A tryptophan on a β-strand marks this site on a glutathione S-transferase from Alphaproteobacteria, the target of an 87-residue minibinder. All structures and binding outcomes here come from computation rather than experiment.

Target sequence: MPARALTRRLAAGITAPMVIYKIFRAPEAEAFDRDKTSRGAPVDLSDGYIHFSTRAQLEQTLAKHFAQETGLVLLALEADGLGPELKWEPSRGGQLFPHLYRPLEIADVLWSAPIEDGPGGHVLPARAGTDAGGDAAQTSASARNGESG

Starting binder: MSEEERELRREIRRYLREKKLFFRKVKDEDDGIEYYAYVFQRKGGAVAFLLFKEHLERGKAVAQFSDGRKLELPLEEFKEYLKEVKQ

Co-folded model of the target and the binder:
């Protein structure tokens, strides 16, 4: 009885492609664009795998590791398209973080965009807030939320 | 640490070992809290079963999904799930 309920929750948990993200500093992004392949940023080389973040982890990653840095580039990738070398490993707060145990190839990338800088710090591209896989279902939008204060 | 807590931890470790599941002891890089994790990964994502002392004291484990969702579940459900996962 309880086991079937848990099994159903796991089966229902993943129904759409999961997009994950890499943040490159400008020289790293330029090298990747030039070489079409990357072994990662210096921390990735040191750790032996390329660090990614989920959308929910991006702000924490920016605040913890990229504070006050500018010229950052956000890359989006489909996790399922990276193959078996992508491992989900627990880290901060028990969160699962995606780690890639192979070089990143330009063909792996869904899109890239600059991370802008605003008065409150980094500003993520609007595309990151909409999930690359969910666009086809957008029809009626009553999500008209004004900030007036 | 109470004897009840020690016994519960032993039961969980024994159960994971009986299922030949590779558990990991993880130390959080920010606060240093140690916990045990079992990760199940498949196409489309992953779920980790996290065994924090705080939750175990309430008879619970945490299911942490790769998409960020989190569920608390009774340890009895966790044990039953492990019986199904074997292979």
């Amino acid at each position: 009885m309880p086991a079937r309920a848990l099994t159903r929750r796991l089966a229902a948990g993943i129904t759409a492609p999961m997009v994950i993200y890499k943040i490159f500093r400008a020289p790293e992004a330029e090298a990747f664009d030039r070489d079409k392949t990357s072994r990662g940023a210096p921390v990735d080389l040191s750790d032996g795998y390329i660090h990614f973040s989920t959308r929910a982890q991006l702000e924490q990653t920016l605040a913890k590791h990229f504070a006050q840095e500018t010229g950052l580039v956000l890359l989006a990738l489909e996790a399922d398209g990276l193959g078996p070398e992508l491992k989900w490993e627990p880290s901060r707060g028990g969160q699962l973080f995606p780690h890639l145990y192979r070089p990143l190839e330009i063909a792996d990338v869904l899109w890239s965009a600059p991370i802008e800088d605003g008065p409150g710090g980094h500003v993520l591209p609007a595309r990151a807030g909409t999930d690359a896989g969910g666009d086809a279902a957008q029809t009626s939008a009553s999500a008209r939320n004004g900030e007036s204060g | 640490m109470s004897e009840e807590e020690r016994e519960l931890r032993r039961e969980i470790r024994r159960y994971l070992r009986e299922k030949k599941l590779f558990f990991r002891k993880v130390k959080d890089e920010d606060d240093g809290i140690e916990y045990y994790a079992y990760v199940f990964q498949r196409k489309g994502g992953a779920v980790a079963f996290l065994l924090f002392k705080e939750h175990l004291e309430r008879g619970k484990a945490v299911a942490q999904f790769s998409d960020g969702r989190k569920l608390e579940l009774p340890l009895e459900e966790f044990k039953e799930y492990l019986k199904e996962v074997k292979q």

The starting binder lays its sheet against target Trp88, Pro90 and Leu96. Binder Gln41 hydrogen-bonds to the backbone of target Leu86 and Trp88, and binder Asp30 forms a salt bridge with target Lys64. All mutations are in the binder.

## Candidate 1

With Gln64→Leu installed, the binder is predicted to be inferior to the start. On strand 4, leucine keeps glutamine's contacts with target Gly94 and Gln95 and adds Leu96. However, binder Tyr35 loses its hydrogen bond to target Ser91, and binder Leu50 leaves target Gly94. These losses may outweigh the new contacts.

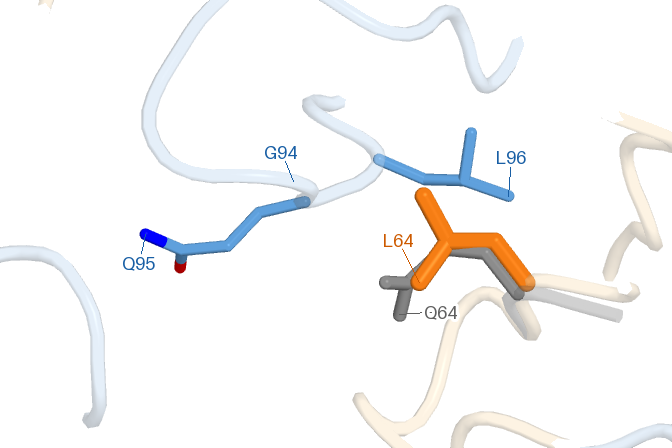
Gln64→Leu beside target Gly94, Gln95 and Leu96, with the old side chain gray, the new one orange and target residues blue. Throughout, dashed lines are the polar contacts of just the one model drawn; the text follows the consensus of the predictions, so the two can differ.

## Candidate 2

Modelling places Val26→Ile/Arg42→Leu/His55→Pro far below the best design so far. Ile26 settles against target Pro90 and Gly94, and Leu42 against target Ile14, but the binder moves and loses hydrogen bonds to target Ser91 and Gly93. Pro55 lies off the interface and might disturb helix 2, although no mutation can be singled out.

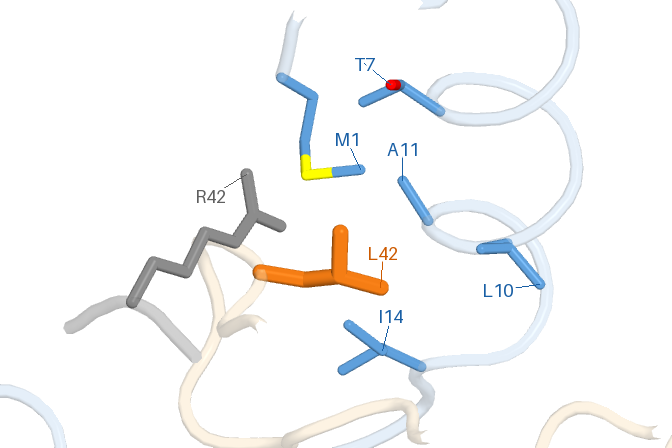
Arg42→Leu near target Leu10, Ala11 and Ile14, with the old binder overlaid on the new pose.

## Candidate 3

The Asp30→Glu variant is expected to bind about as well as the start. The longer loop side chain trades a salt bridge with target Lys64 for one with Arg92, plausibly an even exchange.

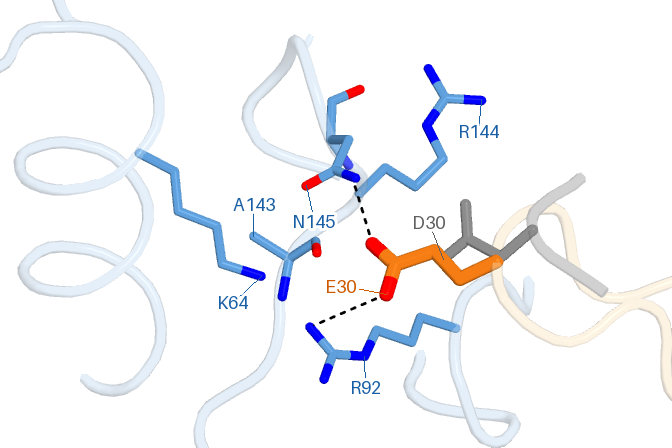
Asp30→Glu with target Lys64 and Arg92.

## Candidate 4

With Arg42→Gln/Ala46→Pro/Ser66→Glu, the binder is predicted to be far inferior, and no reliable complex emerges. Ala46 and Ser66 originally rest against target Trp88. Proline removes a backbone hydrogen-bond donor from strand 3 and glutamate brings charge toward the aromatic ring, so either could contribute.

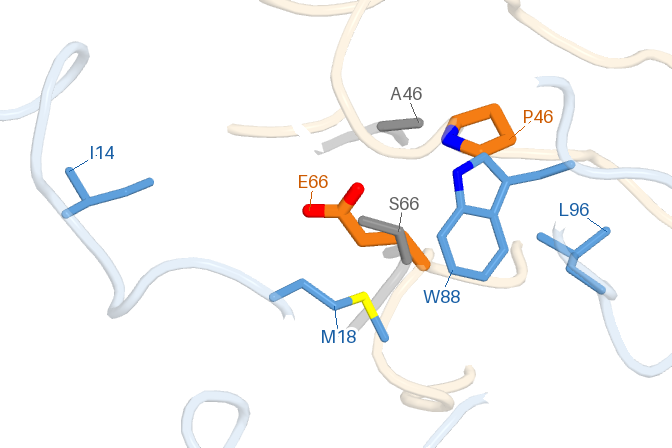
Ser66→Glu and Ala46→Pro near target Trp88 and Leu96.

## Candidate 5

Glu77→Leu is computed to be roughly level with the best design so far. On helix 3, glutamate only grazes target Leu6, whereas leucine contacts both Ala3 and Leu6. Binder Gln41 meanwhile loses its hydrogen bond to target Leu86, perhaps offsetting the gain.

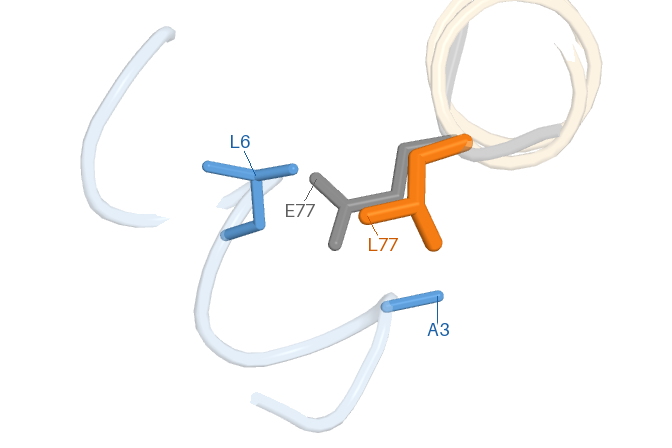
Glu77→Leu beside target Ala3 and Leu6, with the old binder overlaid on the new pose.

## Candidate 6

The Ala46→Phe/Gln64→Phe/Leu71→Gln variant is predicted to bind far worse, with no dependable placement on the target. Two large rings replace residues that meet target Trp88, Gly94 and Gln95, which may crowd the interface. Leu71 only brushes target Arg9, but a polar replacement could affect the binder's own packing.

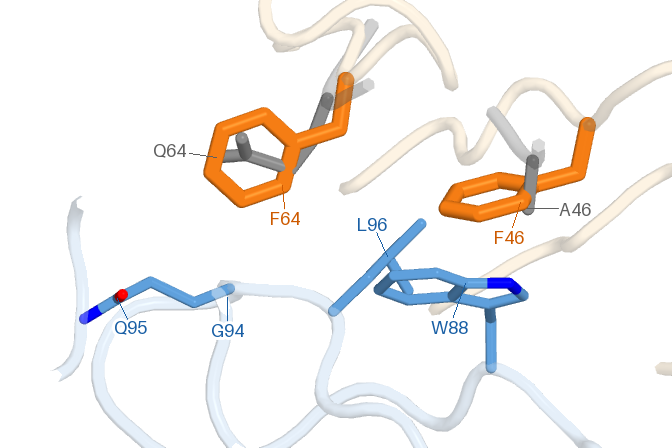
Gln64→Phe and Ala46→Phe overlaid on the earlier pose, near target Trp88, Gly94, Gln95 and Leu96.

## Candidate 7

Ala48→Ile/Leu50→Ile/Asp67→Gly is expected to give a much poorer binder, and its position on the target is uncertain. Ala48 and Leu50 sit against target Leu96 and Gly94. Side chains that branch close to the backbone may not fit there, and glycine may loosen the loop.

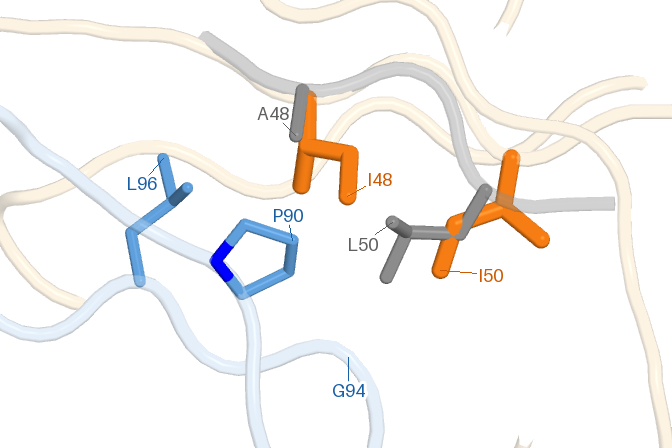
Ala48→Ile and Leu50→Ile near target Pro90, Gly94 and Leu96.

## Candidate 8

Modelling places Val26→Arg above the best design so far. Valine on strand 1 scarcely reaches target Pro90, while the long arginine side chain lies against it. The neighboring target Glu89 may also favor a positive charge, although no salt bridge appears. Binder Tyr35 and Lys43 lose their contacts with target Ser91 and Asp80, respectively. Arg26 is carried forward.

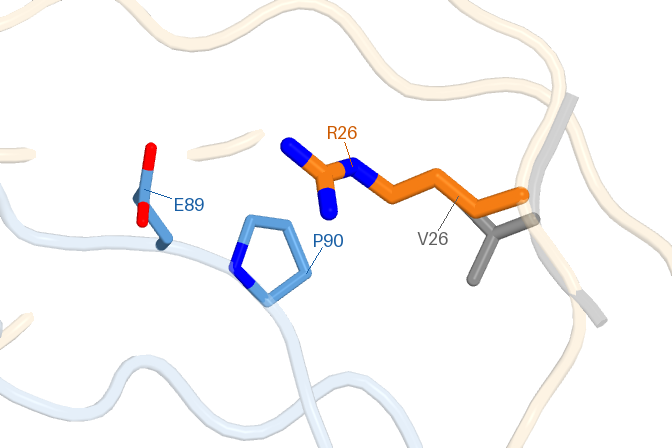
Val26→Arg beside target Glu89 and Pro90.

## Candidate 9

The Ala46→Tyr/Gln64→Val/Glu80→Leu variant is predicted to bind far worse than candidate 8. Tyr46 spans target Trp88 and Leu96, but Val64 gives up target Gly94 and Gln95, and Leu80 only skims target Ala3. The binder repositions, possibly to accommodate the ring, and loses its salt bridge to target Lys64.

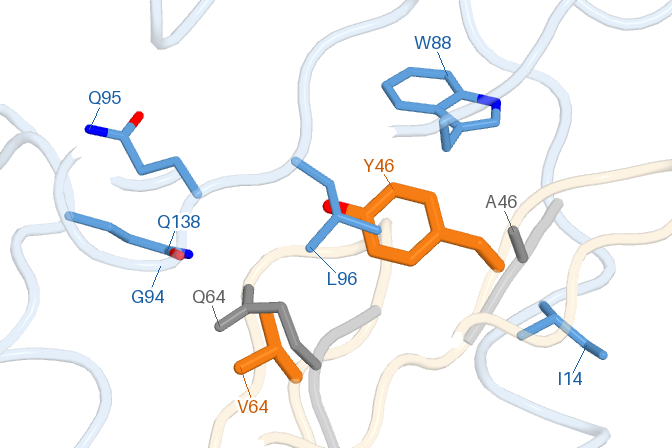
Ala46→Tyr and Gln64→Val near target Trp88, Gly94, Gln95 and Leu96.

## Candidate 10

With Val47→Pro/Ala48→Val/Phe52→Trp, the binder is predicted to be far inferior, and no credible arrangement is found. Val47 and Ala48 contact target Ile14 and Leu96, while Phe52 is marginal to the interface. Proline may disrupt strand 3, and added bulk at position 48 is again a possible cause.

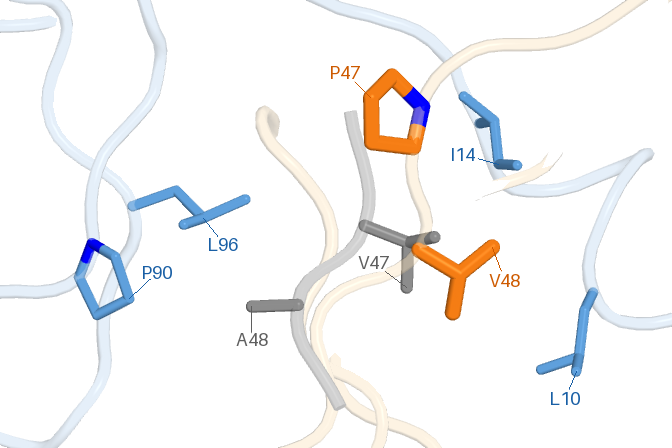
Val47→Pro and Ala48→Val overlaid on the earlier pose, near target Ile14, Pro90 and Leu96.

## Candidate 11

Lys19→Gly/Val39→Ile/His55→Tyr is computed to lie far above the best design so far. Ile39 keeps valine's contact with target Pro90 using one more carbon, and neither other position touches the target steadily, before or after. The binder settles differently, and strand 1 gains three interactions: Phe22 meets target Lys87, Arg24 forms a salt bridge with target Glu89, and Arg26 hydrogen-bonds to the target Pro90 backbone. These probably outweigh lost contacts with target Ile14, Arg92 and Gly93. No single mutation can be credited, and all three are carried forward.

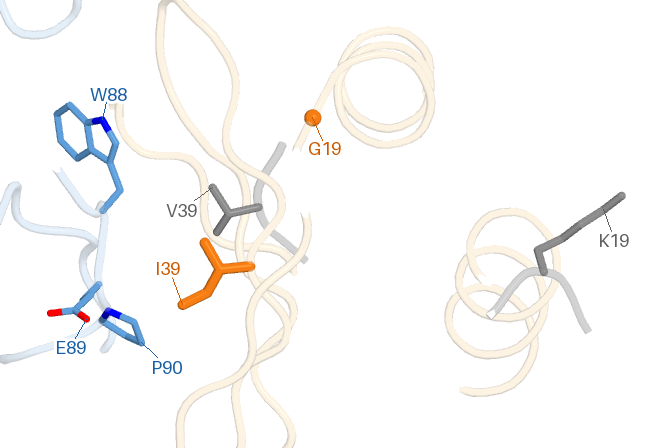
Val39→Ile and Lys19→Gly, shown with target Trp88, Glu89 and Pro90.

## Candidate 12

The Arg42→Tyr variant is expected to bind worse than candidate 11. This strand 2 residue merely exchanges a glancing contact with target Thr15 for one with Ile14. The cost seems indirect: as the binder moves, its Gly44 switches hydrogen-bond partner from target Asp80 to Trp88, and its Ser66 leaves target Leu96.

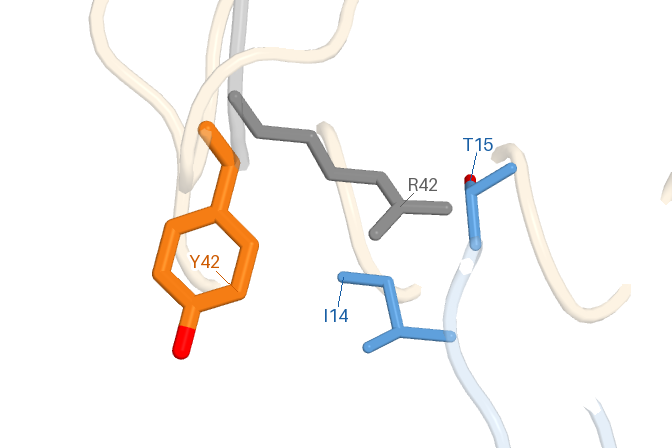
Arg42→Tyr near target Ile14 and Thr15.

## Candidate 13

With Arg14→Tyr/Arg42→Thr/Lys43→Leu, the binder is predicted to be inferior. Tyr14 and Thr42 make no lasting target contact. Leu43 adds target Gly83 to its Asp80 contact but removes a positive charge beside that acid. Binder Gly44 and Ser66 again lose target Asp80 and Leu96, suggesting that these links matter.

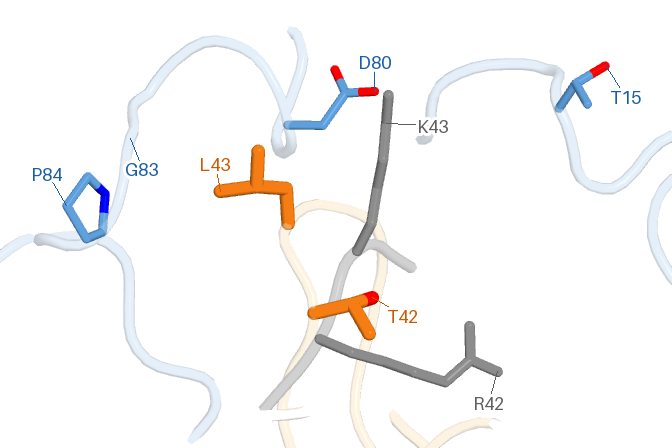
Lys43→Leu and Arg42→Thr near target Thr15, Asp80 and Gly83.

## Candidate 14

Modelling puts Asp30→Asn about level with the best design so far, despite some movement of the binder. Asp30 has no persistent target partner in candidate 11, and asparagine only grazes target Arg144, so the charge appears dispensable.

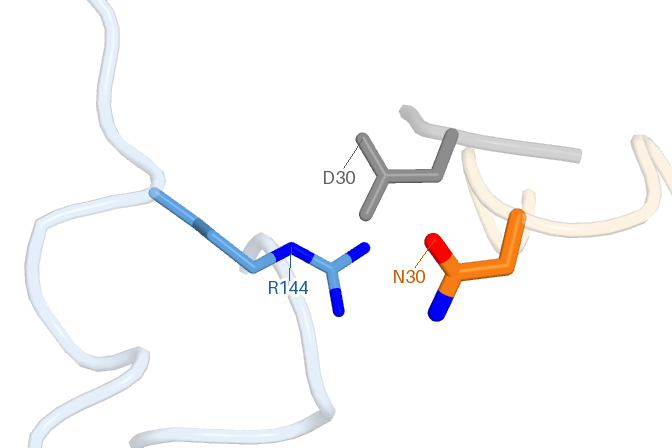
Asp30→Asn near target Arg144, with the old binder overlaid on the new pose.

## Candidate 15

The Arg26→Tyr/Arg42→Tyr/Ser66→Gln variant is predicted to bind far worse. Tyr26 hydrogen-bonds to target Glu89 instead of the Pro90 backbone, Tyr42 lies against target Ile14 and Thr15, and Gln66 trades target Leu96 for Met18. Binder Ala37 and Ile39 leave target Pro90, and binder Gln41 stops packing against target Trp88. Peripheral gains apparently cannot replace these central contacts.

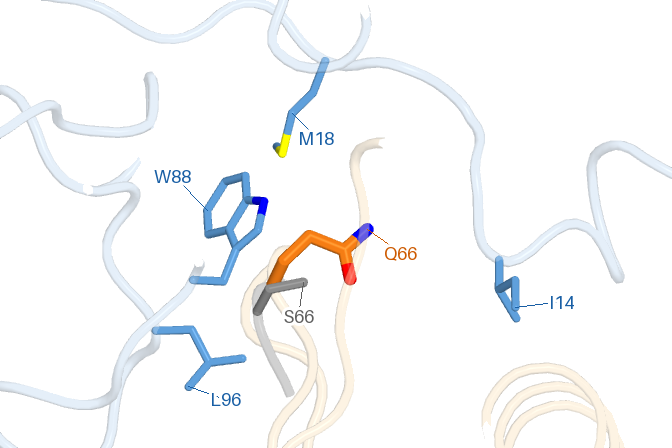
Ser66→Gln near target Met18, Trp88 and Leu96.

## Candidate 16

Glu29→Gln/Ala37→Leu/Gly44→Asn is expected to give a far weaker binder, with no trustworthy model of the complex. The mutations remove the charge that pairs with target Arg92, add bulk against target Pro90 and alter the loop residue bonded to target Asp80. Any of these could be responsible.

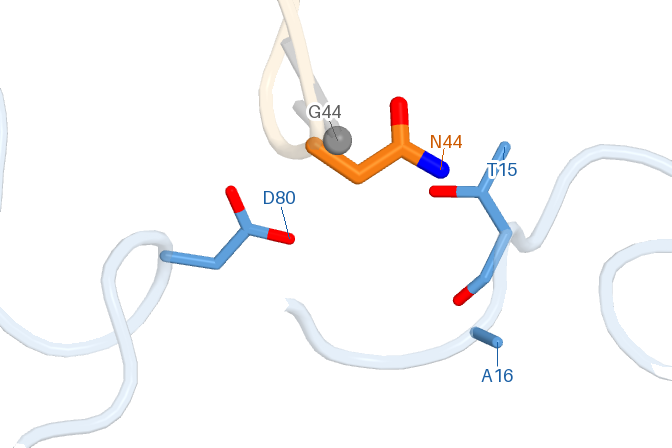
Gly44→Asn overlaid on the earlier pose, near target Thr15, Ala16 and Asp80.

## The resulting design

Candidate 11, which carries Lys19→Gly/Val26→Arg/Val39→Ile/His55→Tyr, is the best overall. It is predicted to bind far better than the start, and its interface is modelled with confidence.

Final binder: MSEEERELRREIRRYLREGKLFFRKRKDEDDGIEYYAYIFQRKGGAVAFLLFKEYLERGKAVAQFSDGRKLELPLEEFKEYLKEVKQ

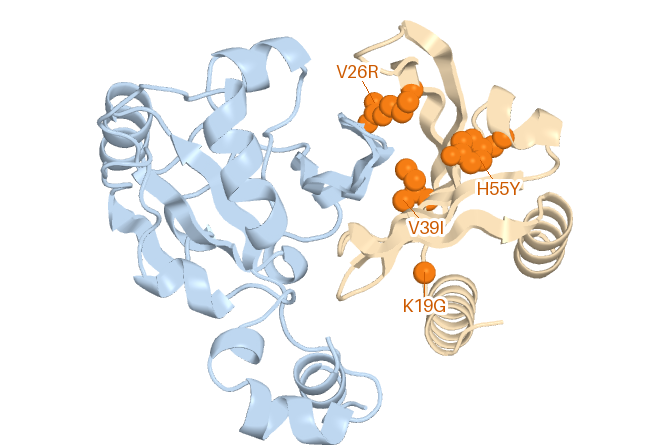
The final complex, with the target pale blue, the binder pale orange and side chains that differ from the start as orange spheres.

The predictions favor a binder sheet fitted closely around target Trp88, Pro90 and Leu96. Binder Tyr35, Ala37, Ile39 and Leu50 give Pro90 a hydrophobic surface, while the small Ala46, Ala48 and Ser66 leave room for Trp88 and Leu96. Glutamines at binder positions 41 and 64 respectively bond to the target backbone and cover target Gly94 to Leu96. At the edges, the favored design has Arg26 reaching the target Pro90 backbone, Phe22 against target Lys87, Arg24 and Glu29 pairing with target Glu89 and Arg92, and Lys43 and Gly44 meeting target Asp80.

Binder positions 30 and 77 appear tolerant. The predictions disfavor leucine at 64 and tyrosine at 42, each tested alone. They also argue against strand prolines and larger side chains at 37, 46, 48 and 66, although that evidence comes only from combined mutations.